The surface that this binder covers on the ribonuclease VapC from Actinomycetes is largely helical. It offers a nonpolar patch, rich in leucine and alanine, alongside polar and charged side chains such as glutamine, glutamate and arginine.

The target sequence is: MTAVFIDSTILLHAAGGDHAMRAPSRRWLEAAASGGMALHASVEAGQEFLFHRLRKSTPEQATAQFGLIDGLITWHPFDEEVLRRSVALAATGALGGRDAMHAATALAAGFTEIVSADRDFDKVPGLARRDPGDLPD

The starting design, a helical minibinder of 67 residues, is: MREARRKVMAVIEQLKDPRFAYFMLTVHEKRVTGMEASKAKDELLKLIREWKRKFRKQIDALDAAEQ

Modelled complex:
Amino acid sequence: MTAVFIDSTILLHAAGGDHAMRAPSRRWLEAAASGGMALHASVEAGQEFLFHRLRKSTPEQATAQFGLIDGLITWHPFDEEVLRRSVALAATGALGGRDAMHAATALAAGFTEIVSADRDFDKVPGLARRDPGDLPD
Amino acid sequence: MREARRKVMAVIEQLKDPRFAYFMLTVHEKRVTGMEASKAKDELLKLIREWKRKFRKQIDALDAAEQ
């Protein structure tokens, strides 16, 4: 079972409205599922998804939609270690805001890769970015 | 067991975005298909396929209305 760490944008694009990245994100998720990949993400990505859906729908709808992605993902915590790693990444100027939390979580969990269309992750020492347009396997 | 199944079915049936629901259930079907054979796997696939049929009907109705 191959483990792969993702940022929030794949999930947001797959659930969102008409956007150039919706179809590529959906194709990536289907390919990952067919390939037997275990998806990993930060709890921050889960919060981003939930808040995105809460702005677009009722609480009942948003939480049901979250349940669908919750079944795919192994969530990684935001704790003191992740916080301090996030601060260190932000100090370099390479990552802002929530991206620093995603990268810090991935590193704390022992991942060396992150699947994201955001090229800012290329600036993170110890972490290689894979573009979701490049299907797994 | 029957009541828990009915409650889960009722929540899933209330989803208002049938295209996203159908997509996510397809992802889950692919994931579960790759799991080791078991009674639990078979039951989960049956449930996923039941949900997909219900959302497929909604999608078909939407597509027909757009014609």
């Amino acid at each position: 079972m191959t483990a792969v760490f993702i940022d929030s944008t794949i999930l947001l694009h797959a659930a969102g409205g008409d956007h150039a990245m919706r179809a590529p994100s959906r194709r990536w998720l289907e390919a990952a599922a067919s390939g037997g990949m275990a998806l990993h993400a930060s709890v921050e990505a889960g919060q981003e998804f939930l808040f995105h859906r809460l702005r677009k729908s009722t609480p009942e709808q948003a939480t049901a939609q979250f349940g669908l992605i919750d079944g795919l993902i192994t969530w990684h915590p935001f704790d003191e270690e992740v916080l301090r790693r996030s601060v260190a990444l932000a100090a370099t100027g390479a990552l802002g805001g929530r991206d620093a939390m995603h990268a810090a979580t991935a590193l704390a969990a022992g991942f060396t890769e992150i699947v994201s269309a955001d090229r800012d992750f290329d600036k993170v020492p110890g972490l290689a970015r894979r573009d979701p347009g490049d299907l797994p396997d | 067991m029957r009541e828990a199944r009915r409650k889960v079915m009722a929540v899933i049936e209330q989803l208002k975005d049938p295209r996203f629901a159908y997509f996510m259930l397809t992802v889950h079907e692919k994931r579960v298909t790759g799991m080791e054979a078991s009674k639990a796997k078979d039951e989960l696939l049956k449930l996923i396929r039941e949900w997909k049929r219900k959302f497929r009907k909604q999608i078909d109705a939407l597509d027909a209305a757009e014609q």

The binder meets this surface with its first helix, its second helix and the loop between them. All structures here are predictions, and every change in binding is computed from them rather than measured. Each mutant is made from, and compared with, the best design so far, called the working design.

In the binder's second helix, Phe20 rests against target Ala15 and Gln65, while Phe23 lies against target Ala14, Arg26, Leu29 and Glu30. What happens when F20D and F23L are made together?

Predicted affinity decreases sharply, and the mutant cannot be placed on the target with confidence. Losing aromatic surface and putting a charge into a packed site could both be costly, but their effects cannot be separated here.

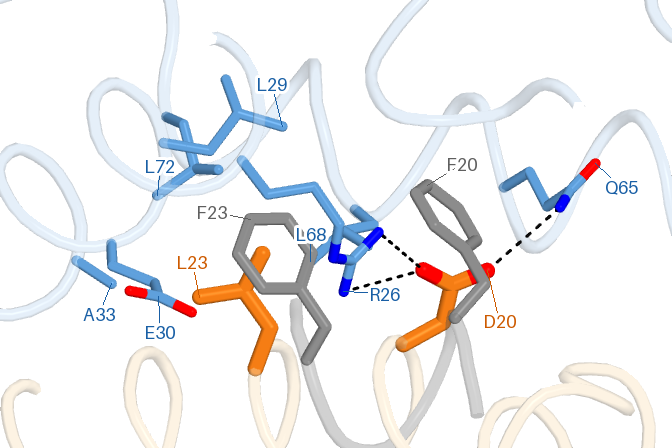
F20D and F23L are shown with old side chains in gray, new ones in orange and target residues, including Arg26, Leu29, Gln65 and Leu68, in blue. Only one of the repeated predictions is pictured each time, with dashes for its possible hydrogen bonds; the text goes by what most predictions agree on, which may be fewer bonds.

Lys16, in the binder's loop, touches target Gln61 and forms a backbone hydrogen bond to it. Does reversing the charge with K16E matter?

Predicted affinity is essentially unchanged, and the working design keeps its lysine. Glu16 makes the same contacts, which is reasonable because a backbone hydrogen bond needs no particular side-chain charge.

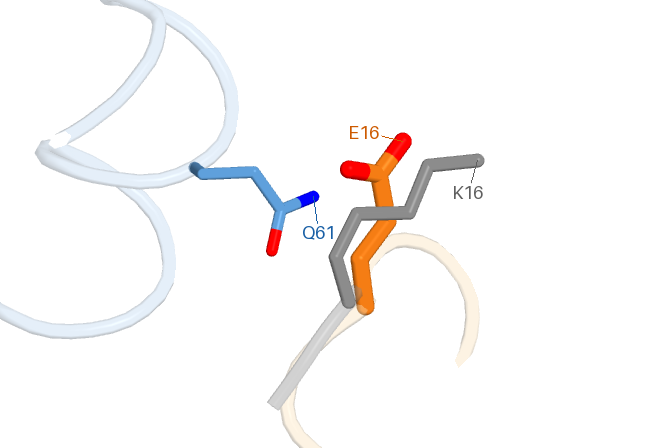
K16E is shown beside target Gln61.

The next loop residue, Asp17, only grazes target Gln61 and Gln65. How does the binder fare with D17T?

It is expected to be a much weaker binder, and no reliable bound arrangement emerges. Such light contacts do not explain the loss. The aspartate may instead help shape the loop where it leads into the second helix.

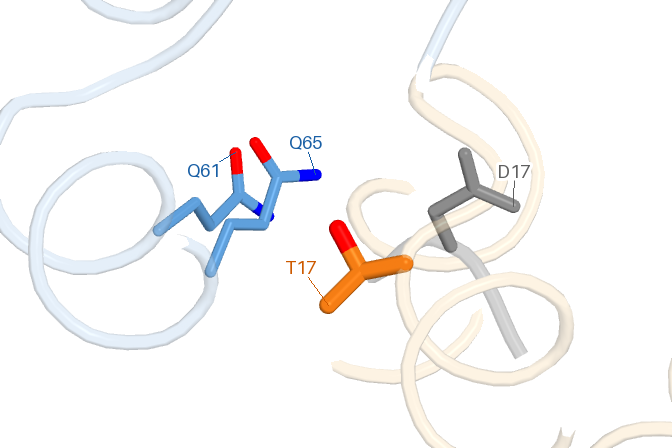
D17T appears with target Gln61 and Gln65.

The target residues around binder Phe23 include acidic Glu30, as well as Ala14, Arg26 and Leu29. What does a positive charge, introduced by F23R, do here?

The substitution is expected to reduce affinity greatly, and it leaves the binder's position uncertain. Arginine could in principle pair with the glutamate, but it probably replaces the ring poorly against the target's alanine and leucine.

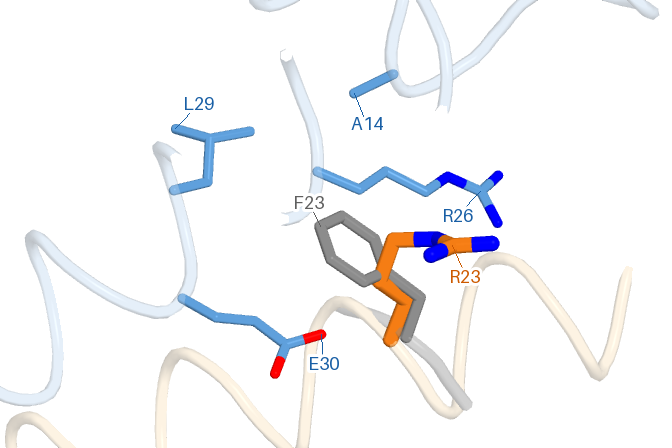
F23R is overlaid on the earlier pose, among target Ala14, Arg26, Leu29 and Glu30.

Glutamine is polar but uncharged. How does F23Q do in place of the same ring, against target Ala14, Arg26, Leu29 and Glu30?

Predicted affinity is far lower, again without a dependable placement. Since a charged and a neutral polar residue both fare badly, the likely common cause is the loss of phenylalanine's broad nonpolar face.

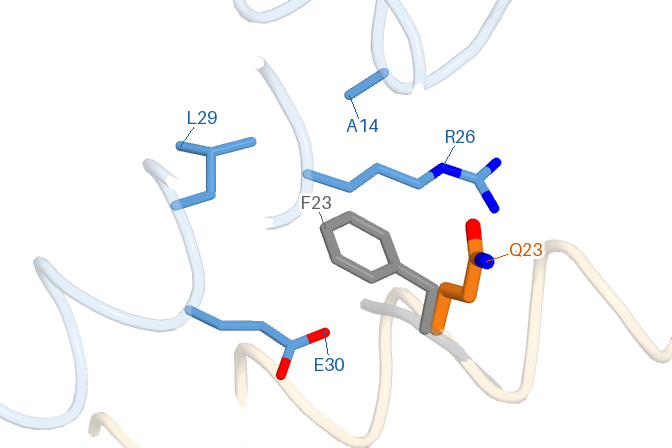
F23Q is superimposed on the earlier pose, with target Ala14, Arg26, Leu29 and Glu30.

Back in the binder's loop, Asp17 makes only its marginal contacts with target Gln61 and Gln65. What follows from D17P, which restricts the backbone?

Predicted affinity decreases, though less than with threonine. Pro17 just brushes target Gln65, and binder Lys16 gains a backbone hydrogen bond to that residue. Proline may hold the loop in a usable shape while only partly replacing what aspartate provides.

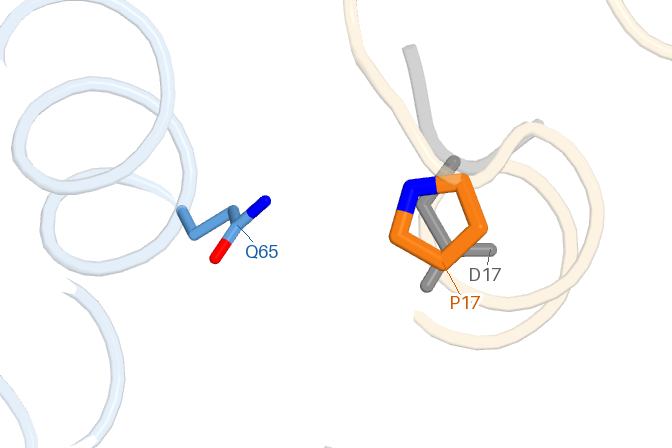
D17P is drawn next to target Gln65.

Binder Phe20 sits against target Ala15 and Gln65. What if F20I keeps the position nonpolar but swaps the ring for a branched chain?

The mutant is expected to be a far weaker binder, and its contacts cannot be assigned reliably. Hydrophobicity alone seems insufficient, so the ring's reach or flat shape probably matters. The starting sequence is still the working design.

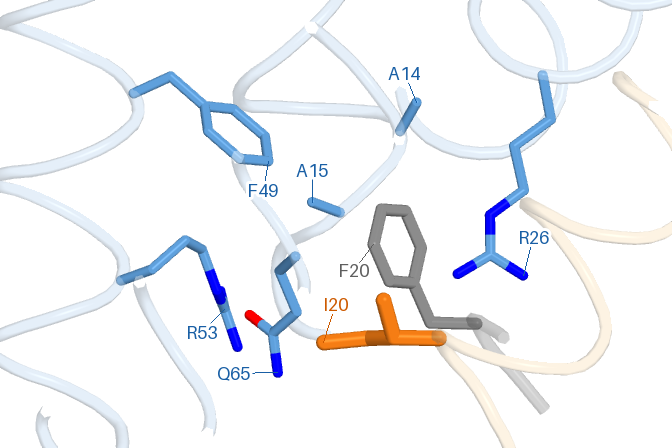
F20I is shown among target residues including Ala15, Phe49, Arg53 and Gln65.

Arg5, in the binder's first helix, has no lasting contact with the target. Does R5Y make a difference?

Predicted affinity increases, and this mutant becomes the working design. Tyr5 makes no steady contact either, but binder Phe20 now also meets target Leu68, and binder Arg31 hydrogen bonds to the backbone of target Gly71. The benefit appears indirect, perhaps arising from a small change in how the helices sit.

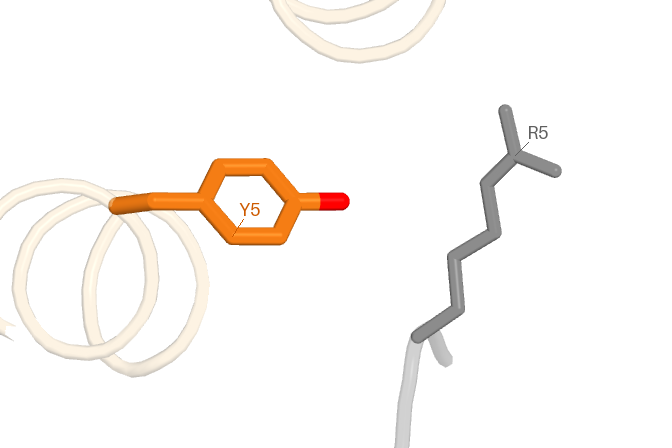
R5Y is shown with the old binder laid onto the new pose and no target residue near enough to draw.

Binder Arg31 now reaches from the second helix to the backbone of target Gly71. Asparagine can also donate hydrogen bonds, so what does R31N do?

It is expected to reduce affinity substantially, and the complex has no trustworthy arrangement. Asparagine is much shorter and probably cannot span the gap, although the lost charge may also count. Arg31 stays.

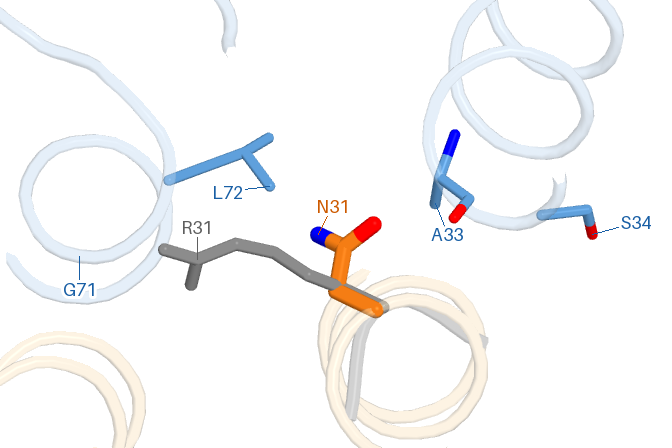
R31N is overlaid on the earlier pose, near target Ala33, Ser34, Gly71 and Leu72.

Glu13 lies in the binder's first helix without any steady target contact. What comes of removing its side chain with E13G?

The substitution is expected to enhance affinity, and it joins R5Y in the working design. Gly13 does not engage the target either, so the contacts offer no explanation. Glycine usually destabilizes a helix, but this close to the loop its flexibility might help the chain settle.

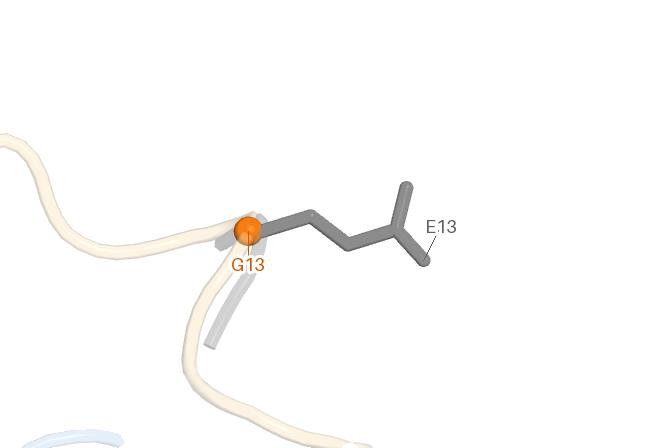
E13G is shown with no target residue close enough to appear.

Thr26, in the binder's second helix, lightly brushes target Glu30. How does the bulkier side chain of T26Y affect things?

Predicted affinity is much lower, so threonine remains. Tyr26 does lie against target Glu30, and binder Val8 and Arg31 gain contacts with target Leu68 and Ala33, respectively. However, binder Phe23 loses target Ala14, binder Val27 loses target Glu30, and binder Val11 loses target Gly67. The added ring seems to make its contact by unsettling existing packing.

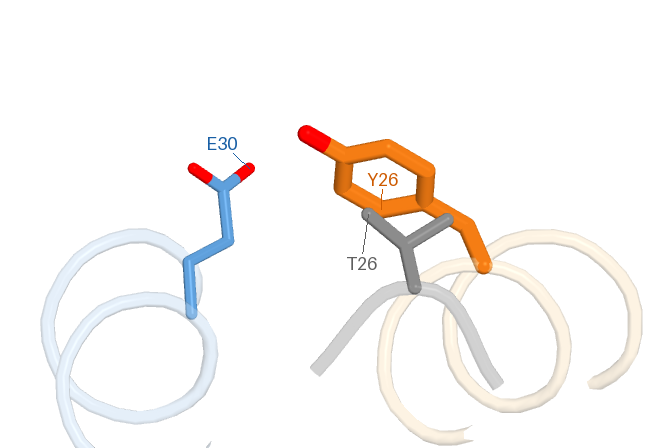
T26Y is drawn beside target Glu30.

With R5Y and E13G in place, binder Phe20 touches target Leu68 as well as Ala15 and Gln65. How does F20I fare in this setting?

Once more, predicted affinity decreases steeply. The binder shifts, and Ile20 only skims target Ala15, Arg26 and Arg53. Binder Lys7 loses a salt bridge to target Asp70, while binder Val11 and Leu15 part from target Gly67 and Ala64, respectively. The phenylalanine, which is retained, apparently helps position the first helix as well as its own.

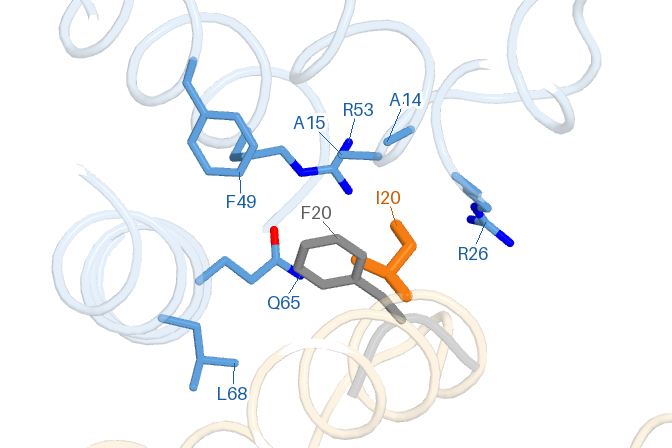
F20I appears with target residues including Ala15, Arg26, Arg53 and Leu68.

Gln14, at the end of the binder's first helix, makes a backbone hydrogen bond to target Gln61, and binder Phe23 covers the patch around target Leu29. What if Q14F and F23Q exchange the two residue types?

A far weaker binder is expected, with no well-defined position on the target. F23Q was already damaging alone and could account for this, so little can be said about Q14F. Neither is kept.

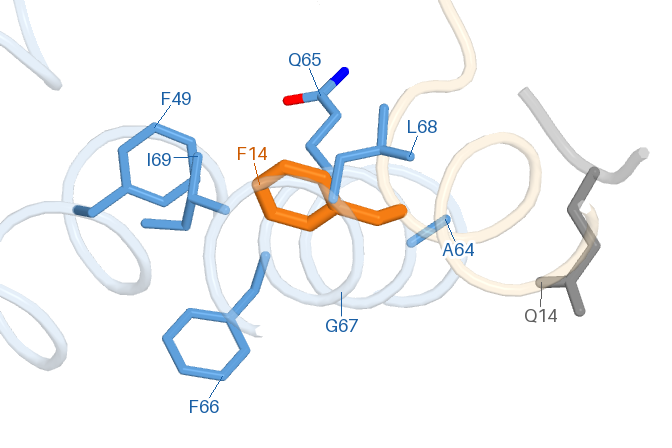
Q14F is overlaid on the earlier pose, with target residues including Ala64, Gln65 and Leu68.

Val27, in the binder's second helix, nestles against target Leu29, Glu30 and Leu72. What is the effect of enlarging it through V27Y?

Predicted affinity decreases markedly, and valine stays. Tyr27 reaches target Leu29, Ala32, Ala33, Leu39 and Leu72 and hydrogen bonds to the backbone of target Met37. Other contacts appear too, including a hydrogen bond from binder Lys30 to target Ser34. Yet binder Val11, Leu15 and Lys30 lose their respective contacts with target Gly67, Leu68 and Glu30. As with T26Y, a large ring may gain local contacts at the expense of the overall fit.

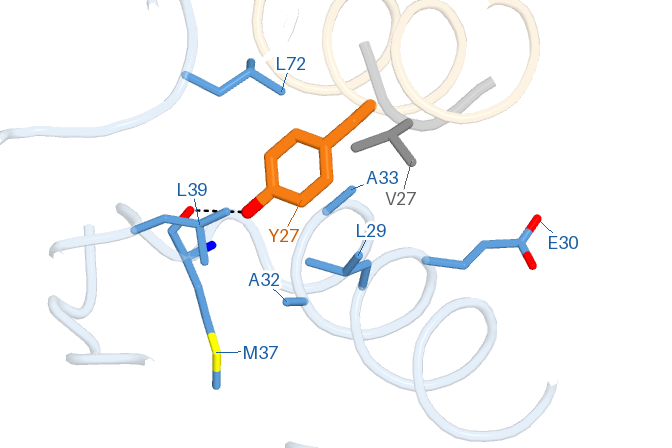
V27Y is shown among target residues including Leu29, Ala33, Met37 and Leu72.

Binder Gln14 has its backbone hydrogen bond to target Gln61, and Leu15 in the adjoining loop lies against target Ala64, Gln65 and Leu68. What happens when Q14R and L15K make both positions positive?

Together they are expected to reduce affinity severely, and both are dropped. Arg14 forms a salt bridge with target Glu60, but Lys15 leaves the leucine's site, touching target Gln61 and approaching the positive charge of target Arg53. The first helix rearranges its contacts, losing the salt bridge from binder Lys7 to target Asp70. Repulsion and lost nonpolar packing plausibly outweigh the gains, though neither substitution is tested alone.

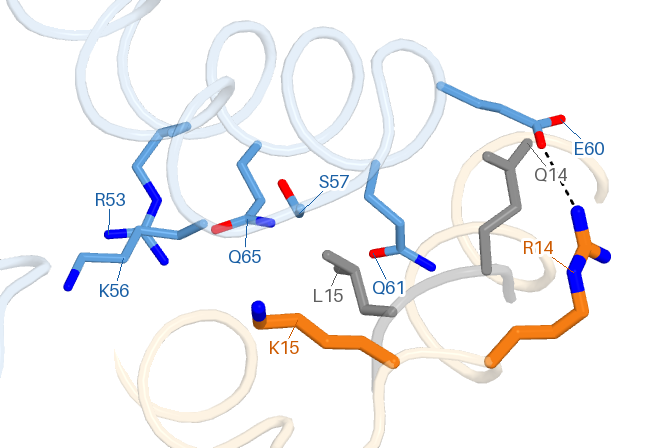
Q14R and L15K are shown with the old binder laid onto the new pose, near target residues including Arg53, Glu60 and Gln61.

Binder Leu15 still contacts target Ala64, Gln65 and Leu68, whereas Leu44, in the binder's third helix, has no steady target contact. What do L15I and L44F do together?

Predicted affinity is higher, and both enter the working design. Ile15 keeps target Ala64 and Leu68, while Phe44 stays out of the interface. Binder Lys7 gains packing against target Asp70 and Gly71, and binder Val8 against target Leu68, although binder Val27 loses target Leu29 and Glu30. The first helix may be seated more closely, but either substitution could be responsible.

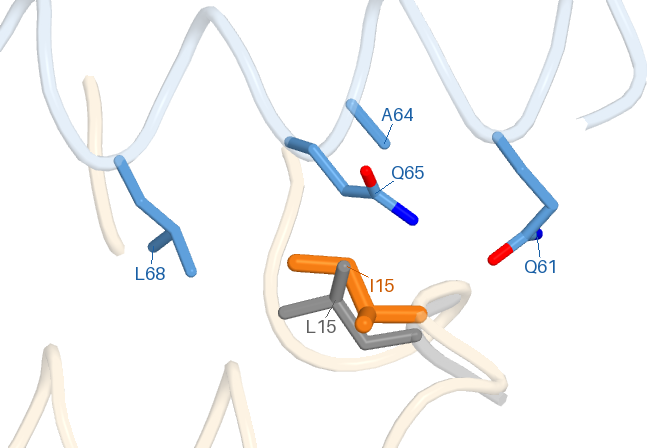
L15I is drawn with target Gln61, Ala64, Gln65 and Leu68.

Binder Asp17 now grazes target Arg53, Gln61 and Gln65, and binder Val27 rests on target Leu72. How does the chemically conservative pair D17N and V27I turn out?

The mutant is expected to be a much weaker binder and cannot be positioned reliably, so it is set aside. The loop may depend on aspartate, or position 27 may lack room for a larger residue. Both ideas fit the earlier mutants, and this pair does not distinguish them.

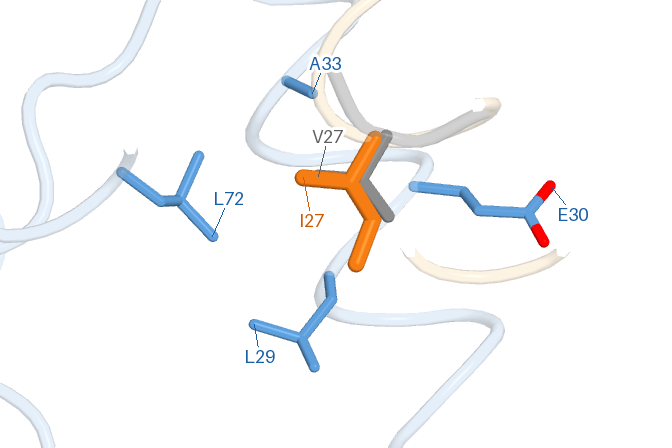
V27I is overlaid on the earlier pose, beside target Leu29, Glu30, Ala33 and Leu72.

The best design overall carries R5Y, E13G, L15I and L44F. Its predicted affinity is far higher than that of the start, and its interface is modelled with confidence.

Its sequence is: MREAYRKVMAVIGQIKDPRFAYFMLTVHEKRVTGMEASKAKDEFLKLIREWKRKFRKQIDALDAAEQ

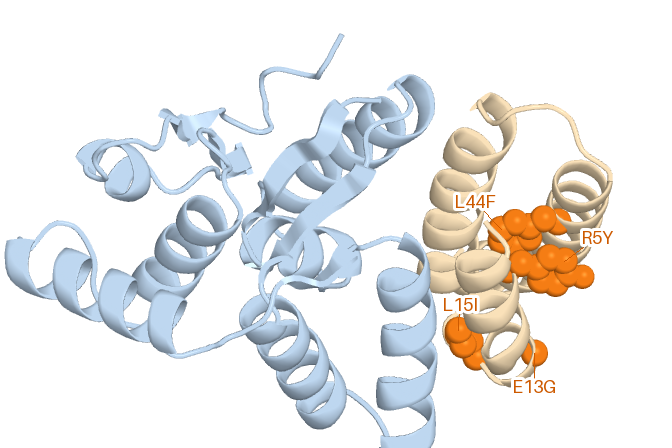
The whole final complex shows the target in pale blue and the binder in pale orange, with side chains that differ from the start as orange spheres.

Against this target, the predictions favor phenylalanine at binder positions 20 and 23. Phe20 meets target Ala15, Phe49, Gln65 and Leu68, and Phe23 meets target Ala14, Arg26, Leu29 and Glu30. Aliphatic side chains fill out the interface, with binder Val8, Val11, Ile12, Ile15 and Met24 gathered around target Leu68, and a compact Val27 on target Leu72.

The favored design frames this packing with polar contacts. Binder Lys7 pairs with target Asp70, while binder His28 and the long Arg31 hydrogen bond to the target backbone at Leu68 and Gly71, respectively. Binder positions 14 and 16 make backbone hydrogen bonds to target Gln61, and position 16 accepts lysine or glutamate. Aspartate is preferred at binder position 17 despite its slight contact, and positions outside the interface, such as 5 and 13, can raise predicted affinity.

The predictions argue against replacing either phenylalanine, shortening Arg31, putting tyrosine at binder position 26 or 27, or making positions 14 and 15 both positive. They favor preserving the fit of both helices over adding a contact that disturbs it.